Mutational analysis of a nanobody designed against a bacterial OsmC family protein

The target is a bacterial OsmC family protein, with the sequence: MNTAIAKYQQGKLSHGIQVGNHTLVSDVSVAEGGEDLGPSPHDYLAVALAACTALTLRMYALRKGWPLQSADTTVILDHQKAASKFDRKIHLVGELNDEQKARLLDIANHCPIHQALSGKIDIVTSLV

The starting nanobody, numbered sequentially along its chain, is: QVQLQESGGGLVQPGGSLRLSCAASGSIDSLYLFGWYRQVPGKERELVATISRSGTIYFADSARGRFTISRGNAKNTVYLQMNNLKPEDTAVYYCWSEPDIDDDDKTWGQGTQVTVSS

Here is the predicted structure of the unmutated complex.
């Protein structure tokens, strides 16, 4: 499990993000006072669900020996007052029968990020 | 070991409706995937609809929009409601289940005949 670190580096609002040996950028739109130099924090939530879904389906299909070429996953996050809505659409590429599609659809609901977002969340905060 | 028993098949006119029932003899909560196949004479069995333990529902294209699938938790029963039936829906309908997310072994019912004719 890698630590995620966000640090201001340059520009108006953009932040450099380090996750293990991986470097990312986060910003906000011009309308929000940023420069759109990287995905917003809400974009990263959608990315997490999309990546988790695609990766989980591919891992499962490989284990079963099923001919899944790709599980192209689109996630739209609609952040509203009382709740966030994730709209996830999955396009299964490959010579799959209906039984395999039925199984993969249910497996998407069991991906770790889907489960984490649907469960209880504890956030502990301290100043250091 | 779960045993499956279908009921509700019969003769119906085009445009009519039927409700198929599948009663399980064991705990349905231990079953991962549950649903219906059908077999038209001269063809292989084809999937109609599924419902998983978590409530995920899938329909084959031939059933989408006309059929619904549901669980009756109190009786360990799964239902297939078939509406706007067509002669092409004539088949033996089989209830089936799979016990585990990683196990493709199927348990089958005995089948129930659905005949749609004018």
């Amino acid at each position: 499990m890698n630590t995620a670190i966000a640090k201001y580096q340059q520009g108006k609002l953009s932040h450099g993000i380090q996750v293990g040996n991986h470097t990312l950028v986060s910003d906000v739109s011009v309308a929000e006072g940023g420069e759109d130099l990287g995905p917003s924090p809400h974009d990263y939530l959608a990315v997490a669900l999309a990546a988790c879904t695609a990766l989980t389906l591919r891992m499962y299909a490989l284990r079963k020996g099923w001919p899944l070429q790709s599980a192209d996953t689109t996630v739209i996050l609609d952040h509203q007052k009382a709740a966030s809505k994730f709209d996830r659409k999955i396009h299964l590429v490959g010579e799959l029968n209906d039984e395999q599609k039925a199984r993969l659809l249910d497996i998407a609901n069991h991906c770790p990020i889907h489960q984490a977002l649907s469960g209880k969340i504890d956030i502990v905060t301290s100043l250091v | 070991q779960v045993q499956l028993q279908e009921s509700g098949g019969g003769l119906v006119q085009p445009g009519g409706s039927l409700r198929l029932s599948c009663a399980a003899s064991g705990s349905i909560d231990s079953l991962y995937l549950f649903g219906w196949y059908r077999q038209v004479p001269g063809k292989e069995r084809e999937l109609v609809a599924t419902i998983s333990r978590s409530g995920t529902i899938y329909f084959a294209d031939s059933a989408r929009g006309r059929f619904t699938i549901s669980r009756g938790n109190a009786k360990n029963t799964v239902y297939l409601q078939m509406n706007n039936l067509k002669p092409e829906d004539t088949a033996v309908y089989y209830c089936w289940s799979e016990p585990d997310i990683d196990d493709d072994d199927k348990t089958w019912g005995q089948g129930t005949q659905v005949t749609v004719s004018s």

All structures and binding effects described here are computational estimates and have yet to be confirmed by experiment.

1. The mutation T56L, in CDR2 of the starting template, gives a large predicted loss. T56 lies against target L105 and D106 and hydrogen-bonds to target D106 and N109, whereas the variant cannot be placed reliably on the target. Leucine has no hydroxyl to make those bonds, which is a likely cause of the loss.

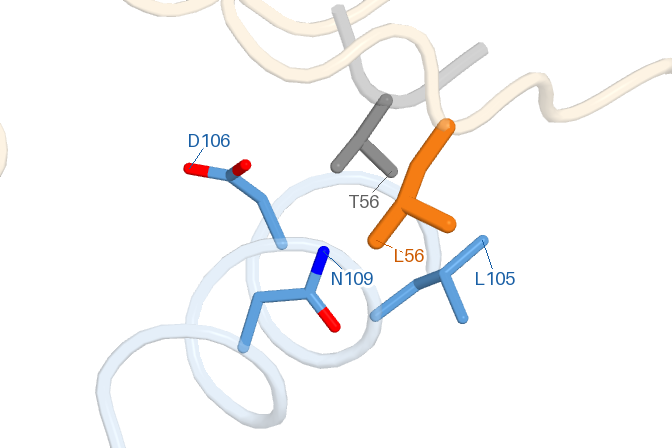
T56L is shown with the old side chain in gray, the new one in orange, and target L105, D106 and N109 in blue. Here and below, any dashes link polar atoms that lie close in one sampled model; the text follows the consensus of the predictions, so the two can differ.

2. With S54K, also in CDR2, predicted binding is reduced. The template's serine hydrogen-bonds to target D106. Lysine could in principle pair with that aspartate, but the variant has no dependable binding mode, suggesting that an opposite charge on a long chain does not replace a well-placed hydroxyl.

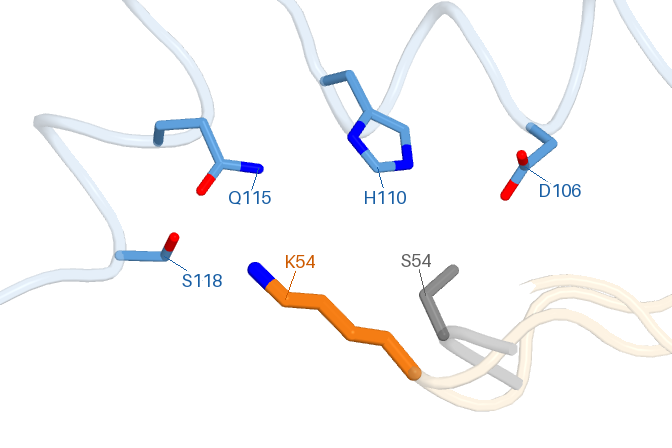
S54K is shown with target D106, H110, Q115 and S118.

3. The S54E variant is inferior to the template by the score. A carboxylate replaces the hydroxyl that bonds to target D106, and the placement is again uncertain. Repulsion may contribute, but since both charges fare poorly, loss of the small hydrogen-bond donor is the simpler explanation.

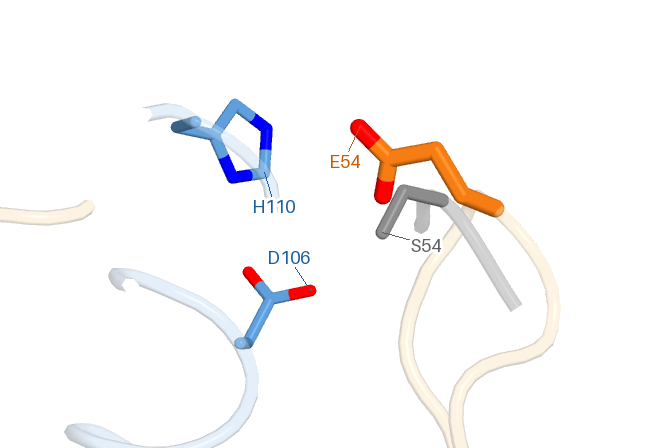
S54E is superimposed on the template's pose, beside target D106 and H110.

4. In CDR1, Y32K makes predicted affinity much lower. The tyrosine rests against target R103 and D106 and hydrogen-bonds to the latter. No reliable contacts can be assigned to the lysine, whose flexible chain probably cannot supply the broad surface of an aromatic ring.

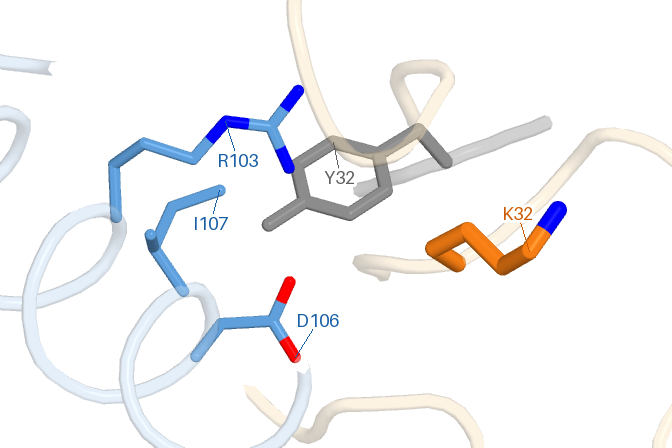
Y32K appears with target R103, D106 and I107.

5. The pair S52L+D103P, spanning CDR2 and CDR3, is far inferior by the score. S52 both touches and hydrogen-bonds to target D106, while binder D103 only grazes target K64 and R103. The variant lacks a trustworthy pose. Leucine removes a hydroxyl and proline restricts the loop backbone, but their effects cannot be separated.

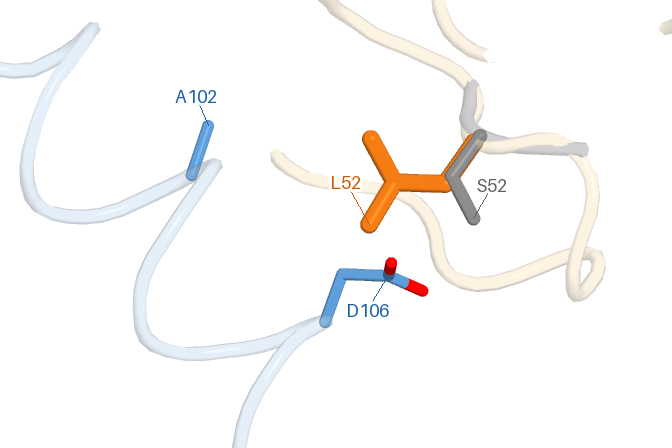
S52L is overlaid on the template's pose, with target A102 and D106.

6. With E98L+I101E, both in CDR3, the modelled interface improves. Binder E98 forms a salt bridge with target R103 but also sits near the negative charge of target E99; L98 gives up both interactions and packs against R103. Binder E101, like the isoleucine before it, contacts target I107 and makes backbone hydrogen bonds with target Y60 and R103. Elsewhere, binder D103 gains a backbone hydrogen bond with R103, and binder Y32 loses its packing on that arginine. Relief of repulsion may explain the gain, although neither mutation is tested alone. This variant becomes the template.

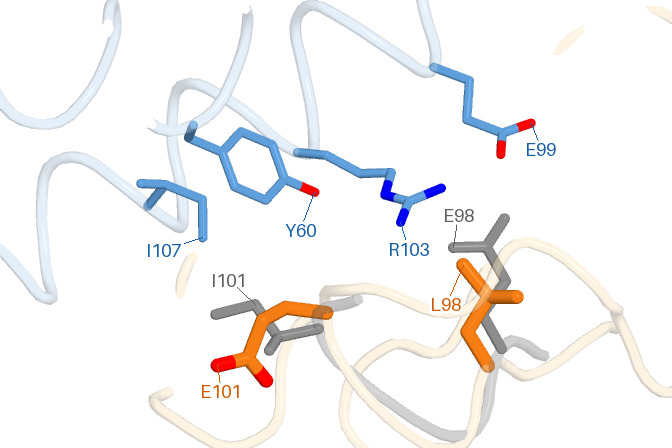
E98L+I101E is shown with target Y60, E99, R103 and I107.

7. The CDR3 mutations D102N+D104L greatly reduce predicted binding. In the template, D102 forms a salt bridge with target R63 and a backbone hydrogen bond with target K64, and D104 pairs with target K64 and R103. N102 makes only a hydrogen bond to K64, and L104 scarcely reaches R103. Binder E101 also loses its packing on target I107, and binder D103 its backbone bond. This basic patch of the target appears to favor acidic partners.

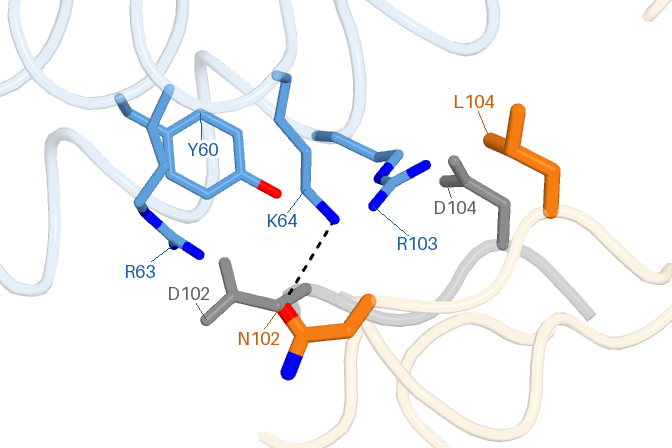
D102N+D104L is drawn alongside target Y60, R63, K64 and R103.

8. Combining CDR1 and CDR3 mutations in L33V+D104Q produces a large predicted loss. Valine shortens a side chain that packs against target R103, and glutamine removes the charge that pairs with target K64 and R103. Either change could matter, and the variant's placement is too doubtful to reveal its new contacts.

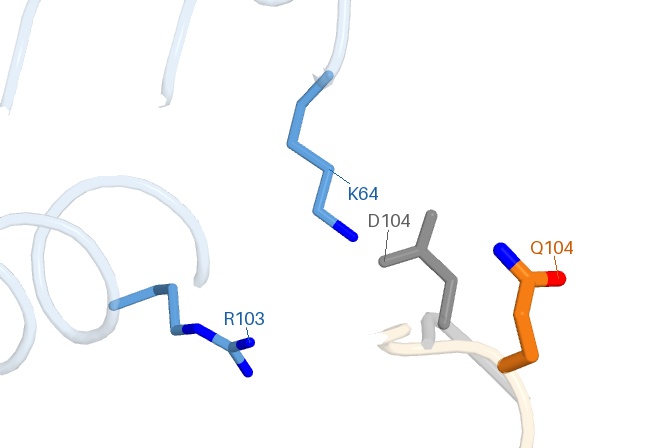
D104Q is shown with target K64 and R103.

9. The Y32W variant is superior by the score. Tryptophan keeps the tyrosine's hydrogen bond and packing with target D106 and restores packing against target R103. Its larger ring, which still carries a hydrogen-bond donor, plausibly spans the two residues better. The gain comes even though binder D103 loses its backbone bond with R103 and binder E101 now lies near the like charge of target D106. W32 joins L98 and E101 in the template.

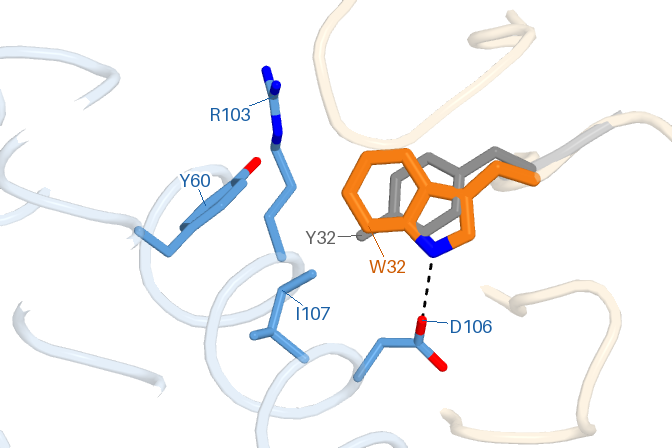
Y32W appears among target Y60, R103, D106 and I107.

10. With L33D in CDR1, the modelled interface deteriorates sharply. Leucine makes only marginal contact with target R103 in this template, and aspartate forms a salt bridge with it. However, the new charge is also close to target D106, and packing is lost between binder T50 and target A102 and between binder L98 and R103. These costs seem to outweigh both the bridge and the easing of binder E101's approach to D106.

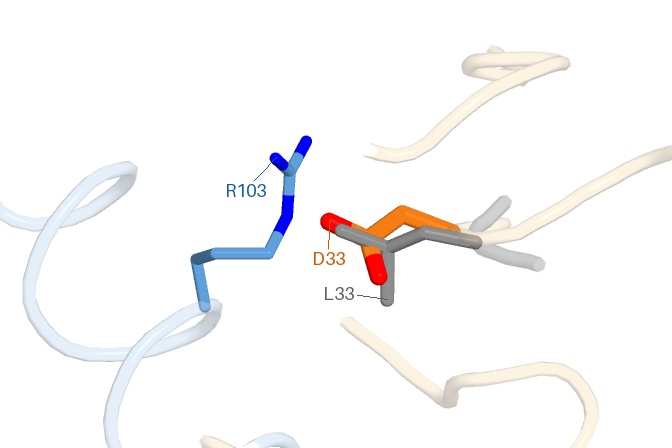
L33D is shown beside target R103.

11. For S52V, predicted affinity is much lower. Valine cannot reproduce the serine's hydrogen bond to target D106, and no convincing bound arrangement emerges. As a single mutation, it suggests that even a modest nonpolar side chain is poorly tolerated at this CDR2 position.

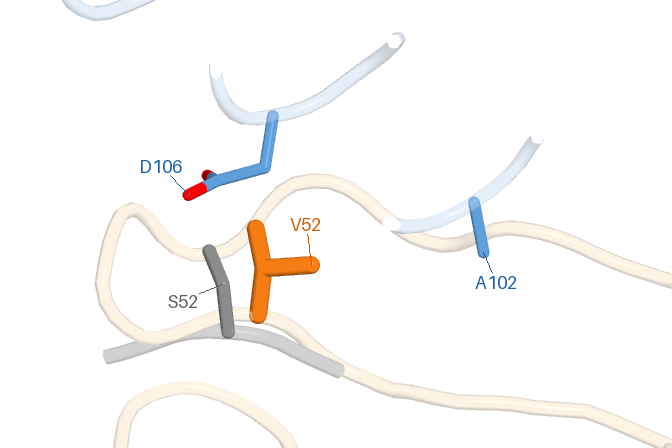
S52V is drawn with target A102 and D106.

12. The variant S52N+D104E is far inferior by the score. N52 preserves the serine's hydrogen bond and packing with target D106, but binder S54 and T56 both lose their bonds to that aspartate, and T56 its packing on it. In CDR3, E104 retains the salt bridge to target K64 but not the one to target R103. Both longer side chains may upset a closely fitted geometry, in unknown proportions.

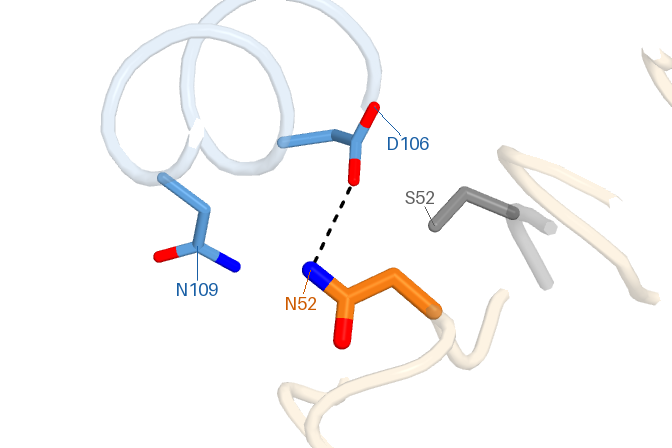
S52N is shown with target D106 and N109.

13. Introducing S52K strongly reduces predicted binding. The serine's close, hydrogen-bonded contact with target D106 gives way to a model with no well-defined pose. As at binder position 54, a positive charge offers no evident benefit near the aspartate, perhaps because lysine is too long for the space.

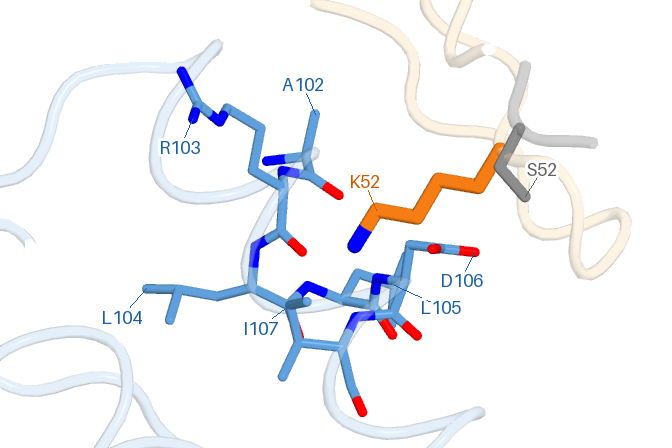
S52K is placed on the template's pose, with target A102, R103, L104, L105, D106 and I107.

14. The mutation L33M leaves predicted binding essentially unchanged. Methionine packs against target R103, which leucine only brushes. A flexible hydrophobic residue thus seems acceptable here, but the added contact brings no clear advantage, and the template keeps L33.

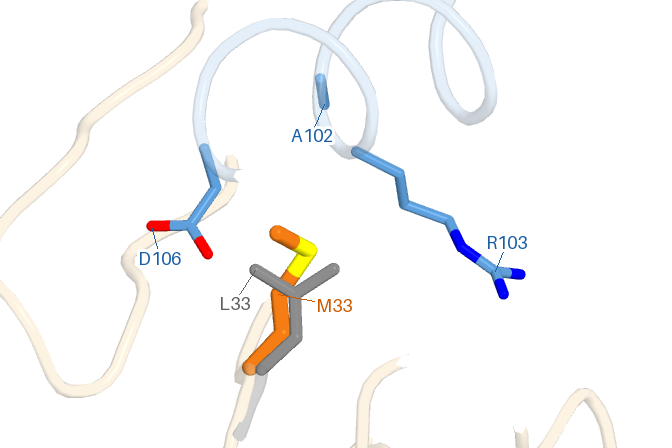
L33M appears with target A102, R103 and D106.

15. In CDR3, D103T is about level with the template by the score. Both aspartate and threonine make minimal contact with target R103, consistent with a peripheral side chain. Binder E101 is no longer close to target D106, without apparent benefit, and the mutation is not carried forward.

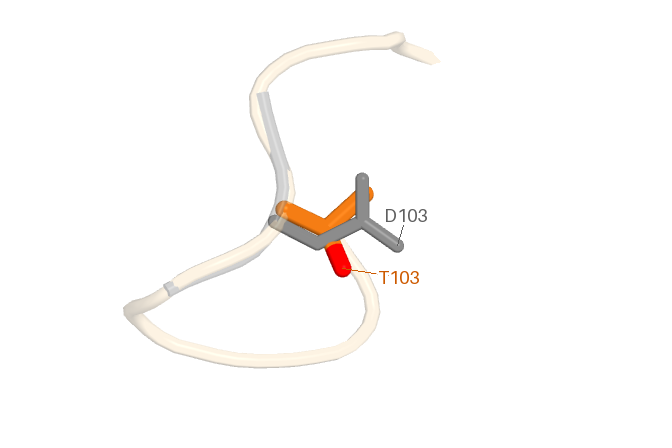
D103T is shown with no target residue near enough to be drawn.

16. The CDR2 mutation T56Y brings a large predicted loss. Tyrosine merely rests against target N109, giving up the threonine's packing on target L105 and D106 and its hydrogen bonds to D106 and N109. Binder S54 also switches its hydrogen bond from D106 to target H110. Together with T56L, this suggests that the position needs a hydroxyl held close to the backbone.

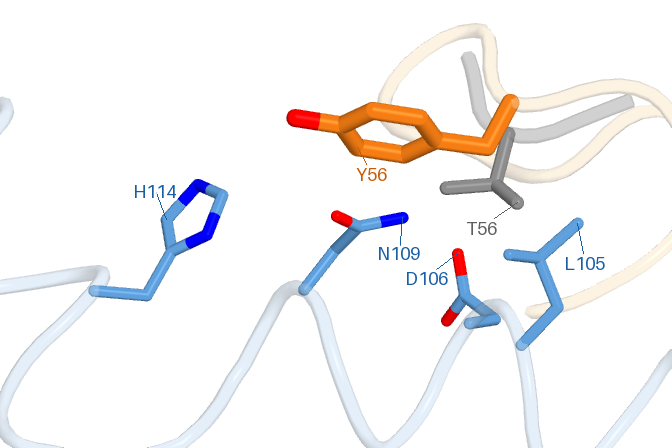
T56Y is shown with target L105, D106, N109 and H114.

17. With S52H, predicted affinity is far lower. Histidine can form hydrogen bonds, as the serine does with target D106, yet the variant cannot be positioned with confidence. Every replacement tried at binder position 52 is larger than serine, so limited room is a reasonable inference.

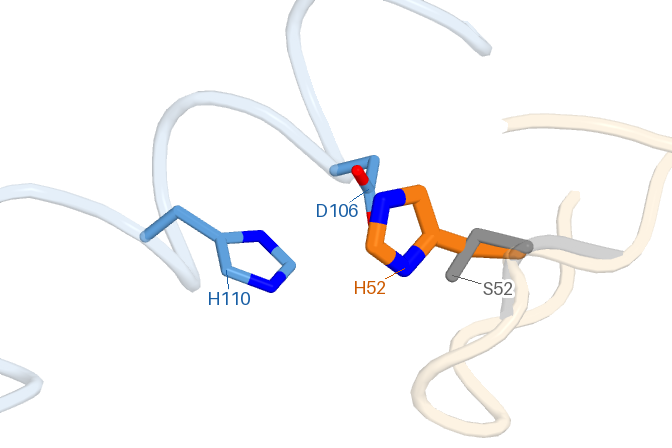
S52H is superimposed on the template's pose, near target D106 and H110.

18. Under S54Q+D102Q, the modelled interface deteriorates markedly. Q54 touches target N109 instead of bonding to target D106. Q102 only skims target R63, K64 and R103, forfeiting the aspartate's salt bridge and backbone bond. Target D106 also loses its packing with binder W32 and T56 and its hydrogen bond with T56. Both the CDR2 and CDR3 contacts suffer, so neither mutation can be singled out.

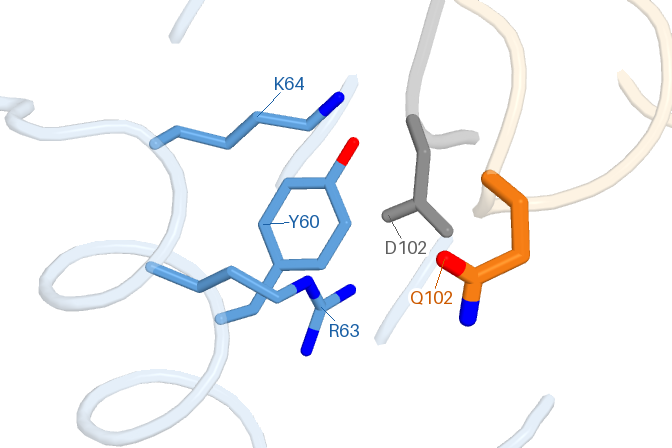
D102Q is drawn with target Y60, R63 and K64.

The best design overall is variant 9, which carries Y32W+E98L+I101E. It is far superior to the starting nanobody by the score, and its interface is predicted with moderate confidence. Its sequence is: QVQLQESGGGLVQPGGSLRLSCAASGSIDSLWLFGWYRQVPGKERELVATISRSGTIYFADSARGRFTISRGNAKNTVYLQMNNLKPEDTAVYYCWSLPDEDDDDKTWGQGTQVTVSS

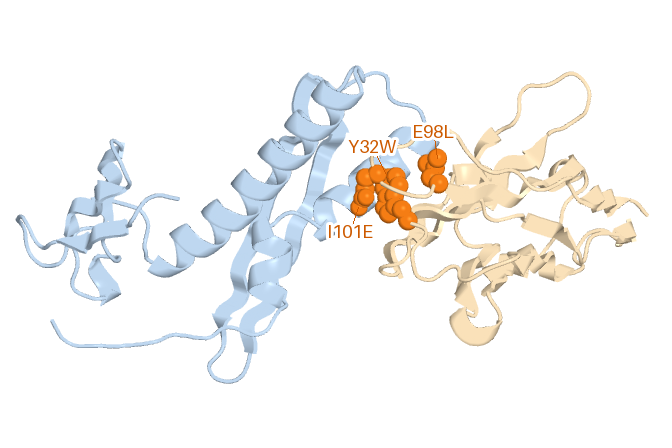
The whole final complex is shown with the target in pale blue, the binder in pale orange, and the side chains that differ from the start as orange spheres.

On this helical surface, the predictions favor a binder that surrounds target D106 with short hydroxyl side chains, namely S52, S54 and T56. They also favor a large aromatic hydrogen-bond donor at binder position 32, where tryptophan reaches both target D106 and R103. In CDR3, aspartates at 102 and 104 suit the basic patch of target R63, K64 and R103, although the evidence comes only from paired mutations. Binder L98 and E101 are favored as a pair, with the leucine offering an uncharged surface to target R103.

The modelled interface also includes contacts that no variant tests: binder Y37 and K106 engage target E99, binder L47 and Y58 meet target D98, and binder T50 and Y58 lie against target A102. There is some latitude at binder position 33 for methionine and at 103 for threonine.

The predictions argue against enlarging the three CDR2 hydroxyl residues or making them nonpolar or charged, against lysine at binder position 32 or aspartate at 33, and against neutralizing binder D102 and D104. Around target D106, they favor preserving side-chain size and hydrogen-bond geometry over adding a seemingly complementary charge.